Design review of a minibinder against an HTH-type transcriptional regulator protein

The target is an HTH-type transcriptional regulator protein.

Target sequence: MGTRKKTERTNGPRHHIRDWRKYRGLTQEQLAGRLGVVTSSVSQLETGKQGYSQPMLEAIAEALGCEPADLLNVDPFKEGEVIDLMRLIDDRNRDQAIRVLRALTGTGS

Starting binder sequence: DNLSKKEKLFLKLLALKYFLKVSAESGLSYAEVVRKAQKKMEKYLRKNYGKKAKKYIKFAKKDFKIIDKLQ

The two are predicted to dock like this:
């Protein structure tokens, strides 16, 4: 018996593009608008029906505010908040971020 | 309360994330930043956490009061 499931498990949709879109709160139409493509192109990319080029992957990452590697390797519903926070903290906001974090944890009172 | 330590930490980090994101926008007072960040986080929680959203939002309101006082 052949199995549809015998495709390599690591080779299903090989990316988290749909997960990142949903995590950012965008519809397929909204993402398509940011990319300058029709909505069906986003649908086909997300299901694996259409492949992506490196430039397209980079454009999606820019539209979703993450790195191209995140789209391939990171489930945003598991790790997205920590990743987003670490990337938001910079020299300009570090002191404010620390001050807020201390206040919210209750240990800095 | 009905929240685990991990859930509380998650919600505190999420509040900080929204606060920092909105703080980067120009033209907003501190109070406006806090209010907008809270609204954005509450919208996200309603969209993504179903029945849990109400208790998460209740917890987040306490944290945004703390942030509001830090001005």

All structures and effects described here are computed predictions, and none has been checked by experiment.

1. With tyrosine in place of each of the binder's Leu14, Ile67 and Leu70, the mutant is expected to be a far weaker binder than its parent, the starting design. In the parent, Leu14 lies against target Glu81, while Ile67 and Leu70 together cover target Arg99, Val100, Ala103 and Leu104. The mutant cannot be placed reliably on the target. The larger rings may not fit, but no single change can be blamed.

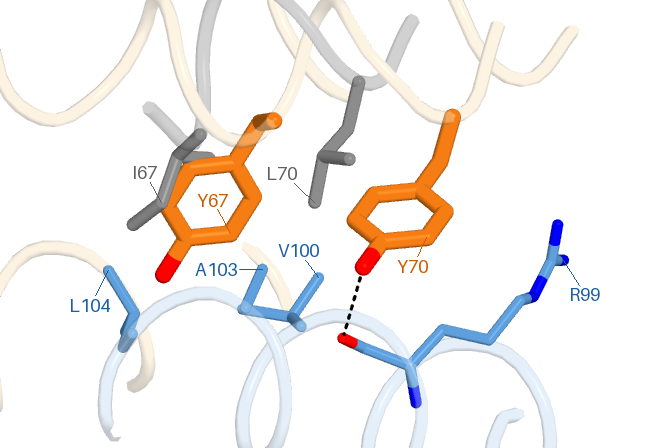
Tyrosine in place of binder Ile67 and Leu70, with old side chains gray, new ones orange, and target Arg99, Val100, Ala103 and Leu104 blue. These views use one predicted model apiece and draw its polar contacts as dashes; only those that persist from model to model count as bonds in the text.

2. Proline in place of binder Asp63 and isoleucine in place of Leu70 leave predicted binding about the same, and the parent stays. Pro63 only grazes target Leu104, which Asp63 rests against, and binder Leu16 loses target Ala97. Ile70 keeps leucine's packing and its backbone hydrogen bond to target Arg99, suggesting that a similar aliphatic side chain serves equally well.

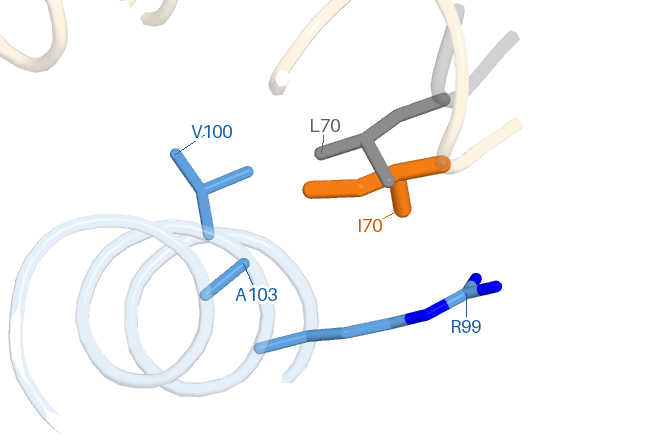
Isoleucine in place of binder Leu70, beside target Arg99, Val100 and Ala103.

3. A mutant with isoleucine in place of binder Lys12 and methionine in place of Lys21 is expected to bind much like the parent, and is not kept. Ile12 gives up a hydrogen bond to the backbone of target Leu104 but packs against both that residue and Thr105. Met21 meets target Leu88 as the lysine does, so neither site appears to need a charge.

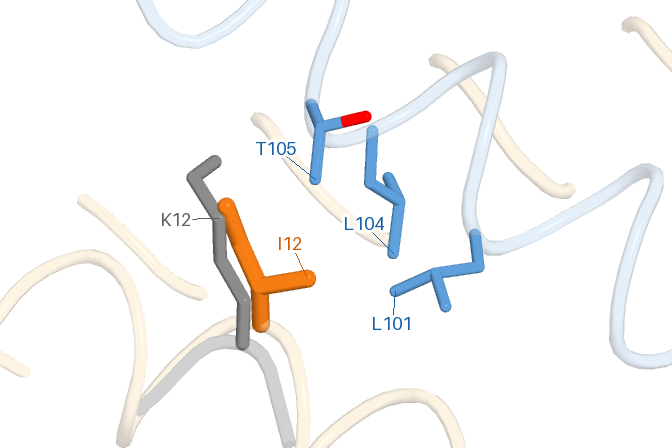
Isoleucine in place of binder Lys12, near target Leu101, Leu104 and Thr105.

4. Histidine in place of binder Leu14, glycine in place of Lys17 and tyrosine in place of Phe19 are expected to give a weaker binder. Glycine removes the salt bridges to target Glu81 and Asp84 and may loosen the first helix. The binder shifts: His14 meets target Val82 instead of Glu81, and binder Phe10 and Leu13 lose their packing. A new hydrogen bond from Tyr19 to target Gln96 apparently does not compensate.

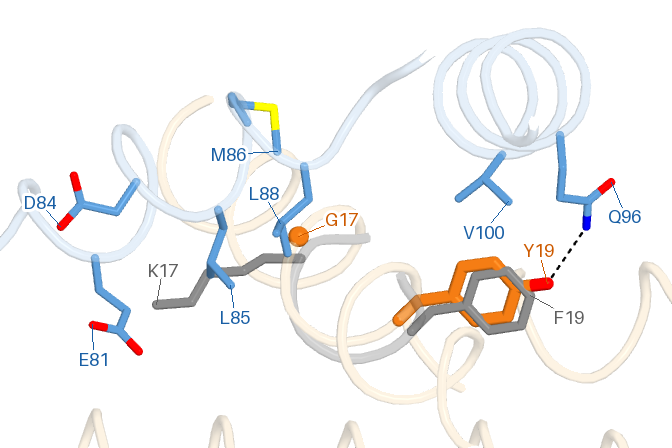
Glycine in place of binder Lys17 and tyrosine in place of Phe19, with target Glu81, Asp84, Leu85, Gln96 and Val100.

5. With glutamate in place of binder Phe10 and glutamine in place of Lys21, predicted binding is essentially unchanged, and the parent stands. Position 10 trades target Glu81 for Met1, perhaps because the two acids repel. Gln21 only brushes target Leu88, and binder Leu14 loses target Glu81, so these contacts seem to have some slack.

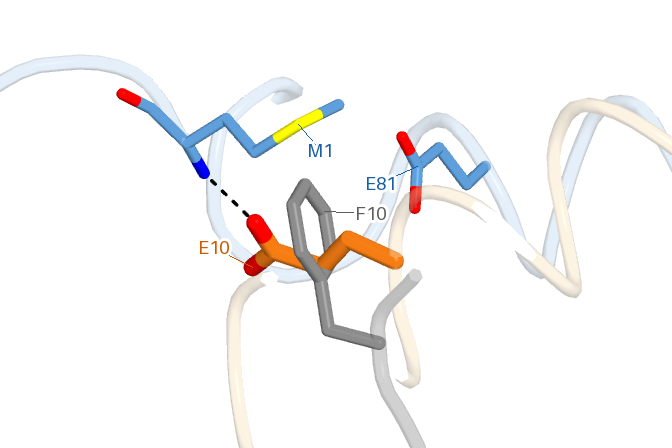
Glutamate in place of binder Phe10, with target Met1 and Glu81.

6. Tyrosine in place of binder Phe10, isoleucine in place of Phe19 and tryptophan in place of Tyr44 are expected to make a comparable binder, and are not retained. Tyr10 and Trp44 preserve the packing against target Glu81 and Tyr23, respectively. The smaller Ile19 largely withdraws from target Gln96 and Val100, a loss possibly offset as binder Leu20 and Ser23 engage that glutamine.

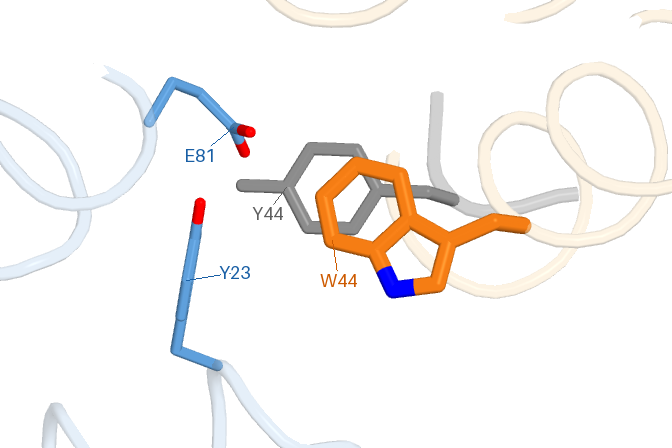
Tryptophan in place of binder Tyr44, near target Tyr23 and Glu81.

7. The mutant with isoleucine in place of binder Lys17 and tyrosine in place of Leu70 is expected to be a much weaker binder. It has no dependable bound structure, so any explanation rests on the parent's contacts. Isoleucine cannot form lysine's salt bridges with target Glu81 and Asp84, and tyrosine may be too bulky beside target Val100 and Ala103. Either change, or both, could be responsible.

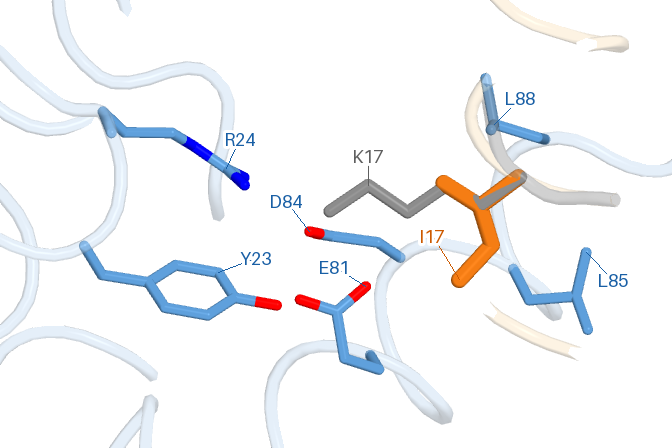
Isoleucine in place of binder Lys17, overlaid on the parent's pose among target Arg24, Glu81, Asp84 and Leu85.

8. Isoleucine in place of binder Phe10 and leucine in place of Ile66 make little difference to expected binding, so the parent remains. Ile10 leaves target Glu81 without finding another steady partner, while Leu66 holds target Leu104 but lets go of Ala103. Neither lost contact appears essential.

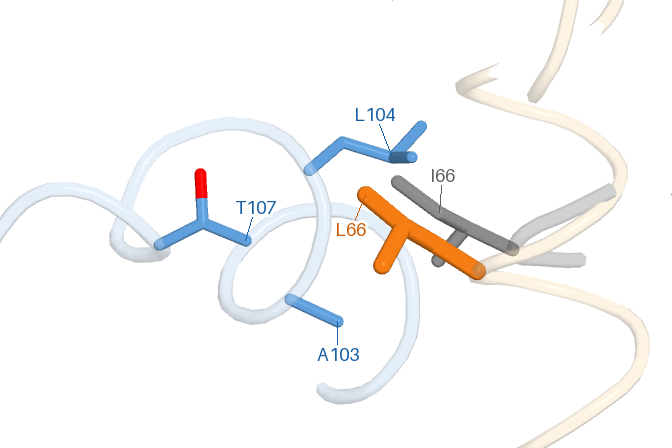
Leucine in place of binder Ile66, beside target Ala103, Leu104 and Thr107.

9. With alanine in place of both Lys17 and Asp63, the design is expected to be a weaker binder. Ala17 touches target Leu85 but forms no salt bridges, and Ala63 scarcely reaches target Leu104. Binder Tyr44 takes over from Phe10 against target Glu81. Since the second mutant tolerates a similar loss of contact at position 63, the missing lysine is the likelier cause.

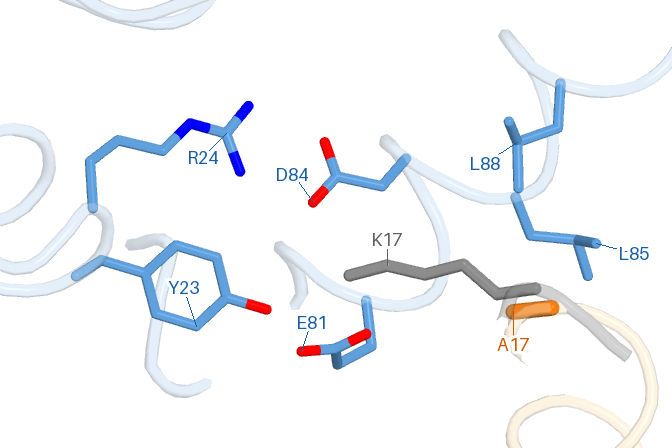
Alanine in place of binder Lys17, with target Glu81, Asp84, Leu85 and Leu88.

10. Alanine in place of binder Phe10 and leucine in place of Phe19 yield a mutant of similar predicted strength, which is set aside. Ala10 has only a faint contact with target Glu81, which binder Leu13 now meets, and Leu19 only skims target Gln96 and Val100. The packing of both aromatic rings therefore looks dispensable.

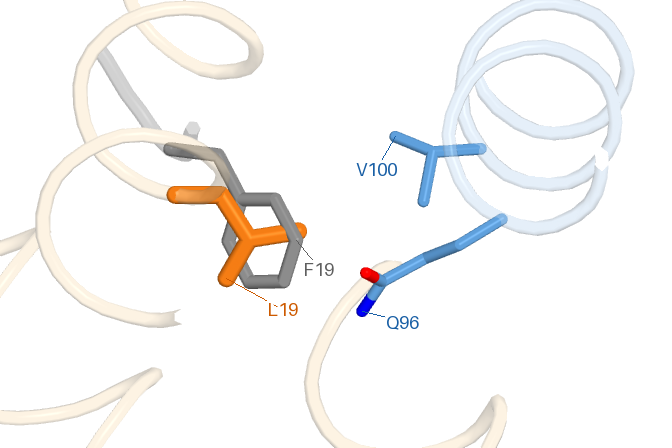
Leucine in place of binder Phe19, facing target Gln96 and Val100.

11. Methionine in place of binder Leu16 and alanine in place of Leu20 are expected to produce a far weaker binder. In the parent, Leu16 nestles among target Leu85, Ala97, Val100 and Leu101, and Leu20 meets target Asn93 and Ala97. No trustworthy placement emerges for the mutant. This largely hydrophobic patch probably needs the shape and volume of the leucines, though the two changes cannot be separated.

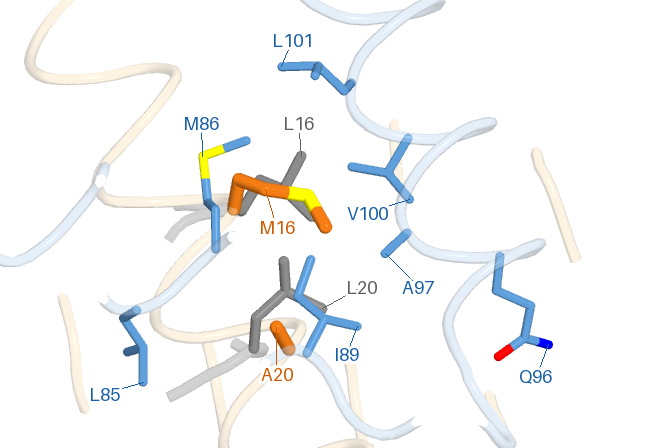
Methionine in place of binder Leu16 and alanine in place of Leu20, amid target Leu85, Ile89, Ala97, Val100 and Leu101.

12. With glutamine in place of binder Phe10 and lysine in place of Ser23, the mutant is expected to be a stronger binder and becomes the parent. Lys23 lies along target Gln96, which serine hardly reaches, while Gln10 sits more loosely by target Glu81 than phenylalanine does. Binder Lys17 loses its salt bridge to that glutamate but gains target Leu85, and binder Lys47 meets target Gly25. The benefit may come from either change or from this wider adjustment.

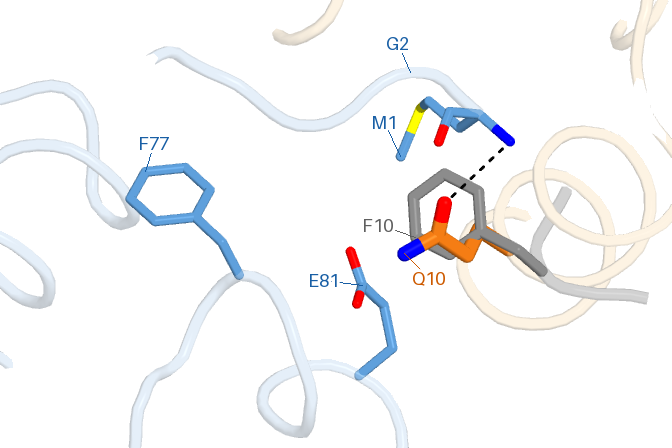
Glutamine in place of binder Phe10, with target Met1, Gly2, Phe77 and Glu81.

13. Isoleucine in place of binder Lys12, arginine in place of Lys47 and methionine in place of Tyr56 are expected to make a stronger binder, and all are carried forward. Ile12 again trades a hydrogen bond for packing against target Thr105. Arg47 stays against target Gly25 without lysine's hydrogen bond to it, and position 56 has no lasting target contact before or after. The gain may be indirect, as binder Gln10 now hydrogen-bonds to target Glu81 and binder Tyr44 reaches target Phe77.

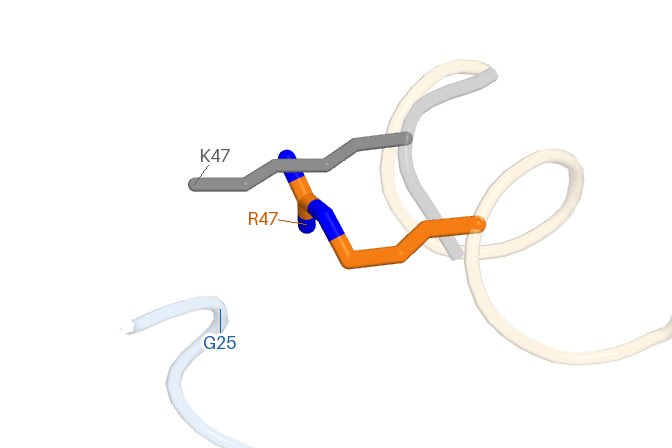
Arginine in place of binder Lys47, beside target Gly25.

14. A mutant carrying glutamate in place of binder Gln10, tyrosine in place of Lys17 and tyrosine in place of Ile66 is expected to be a much weaker binder than the new parent. Glu10 abandons the hydrogen bonds to target Phe77 and Glu81 for one to Met1. Tyr17 still packs but loses the salt bridge to target Asp84 and the hydrogen bond to target Tyr23. Tyr66 loses target Ala103, and binder Lys21 loses target Leu88. Removing a positive charge and adding a negative one plausibly suits this acidic patch poorly.

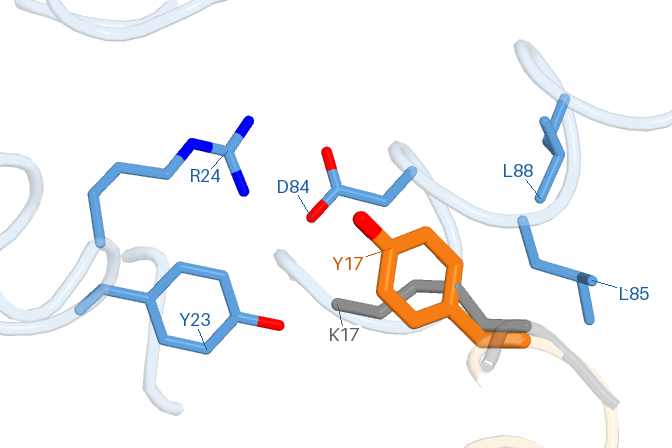
Tyrosine in place of binder Lys17, among target Tyr23, Arg24, Asp84, Leu85 and Leu88.

15. With methionine in place of binder Ile12, alanine in place of Lys23 and phenylalanine in place of Leu70, a far weaker binder is expected. Met12 and Phe70 keep the same partners, while Ala23 nearly loses target Gln96. Binder Gln10 and Tyr44 also part from target Glu81 and Phe77, respectively. The contacts do not fully explain so large a drop, although an aromatic ring at position 70 is again a suspect.

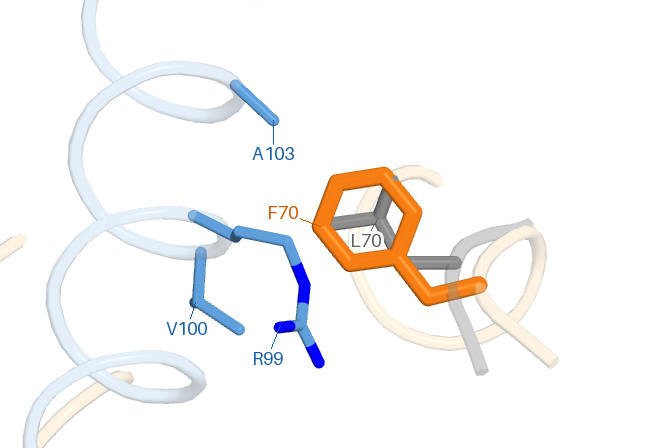
Phenylalanine in place of binder Leu70, beside target Arg99, Val100 and Ala103.

16. Asparagine in place of binder Leu14 and histidine in place of Phe19 are expected to leave binding about level, and are not adopted. Asn14 retains little contact with target Glu81, which binder Leu13 picks up. His19 exchanges packing against target Gln96 and Val100 for a hydrogen bond to the glutamine. Both positions seem to accept polar side chains.

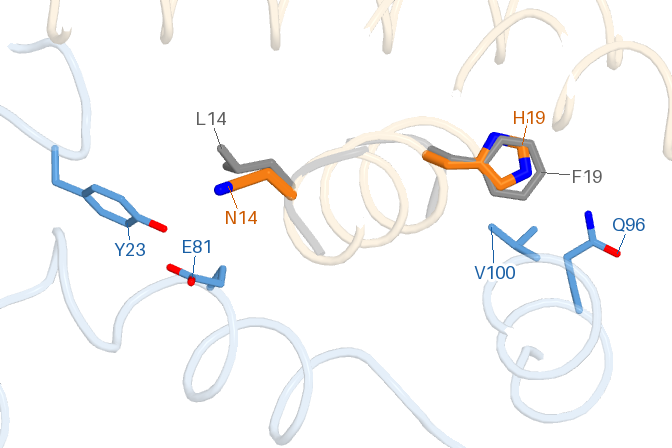
Histidine in place of binder Phe19 and asparagine in place of Leu14, with target Tyr23, Glu81, Gln96 and Val100.

17. The mutant with methionine in place of binder Lys21 and alanine in place of Met41 is expected to be a stronger binder, and both changes are kept. Met21 rests on target Leu88 as lysine does, and neither residue at position 41 steadily touches the target. Binder Leu13 gains target Glu81, while binder Lys23 loses target Gln96. Methionine is a natural partner for leucine, but it brings no evident gain in the third mutant, so Ala41 or the altered parent may matter. The contacts leave this unresolved.

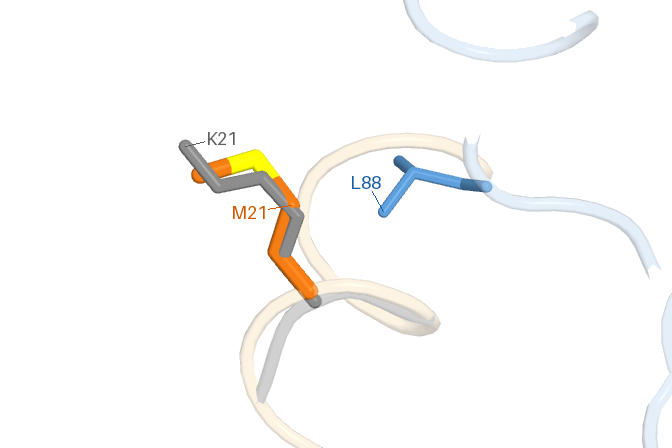
Methionine in place of binder Lys21, against target Leu88.

Mutant 17 is the best design overall and is expected to be a far stronger binder than the starting design. It carries Gln10, Ile12, Met21, Lys23, Ala41, Arg47 and Met56, accumulated from mutants 12, 13 and 17.

Final binder sequence: DNLSKKEKLQLILLALKYFLMVKAESGLSYAEVVRKAQKKAEKYLRRNYGKKAKKMIKFAKKDFKIIDKLQ

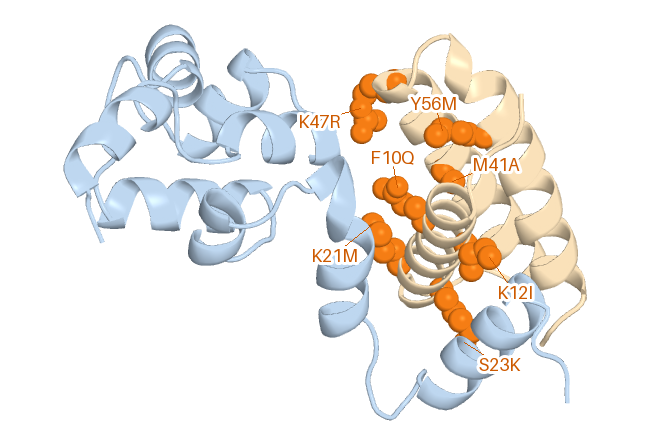
The whole final complex, with the target pale blue, the binder pale orange and side chains that differ from the start as orange spheres.

The predictions favor a binder that covers the target's hydrophobic helical surface with aliphatic side chains. On the binder's first helix, Leu13, Leu16 and Leu20 span target Leu85, Ile89, Ala97 and Val100, flanked by binder Ile12 at target Leu104 and Thr105 and binder Met21 at target Leu88. Binder Ile66, Ile67 and Leu70 cover the target from Arg99 to Leu104. Among polar contacts, the predictions favor lysine at binder position 17, paired with target Asp84 and Tyr23. The best design also has hydrogen bonds from binder Gln10 to target Glu81 and the Phe77 backbone, and from binder Arg47 to the backbone of target Tyr23, though their separate worth is unknown.

Binder positions 10, 14 and 19 appear to tolerate varied side chains. The changes to avoid are replacing Lys17, putting an aromatic ring at position 70, and altering Leu16 and Leu20 together. None of the individual changes is tested alone, but every mutant with one of these features is expected to be a weaker binder.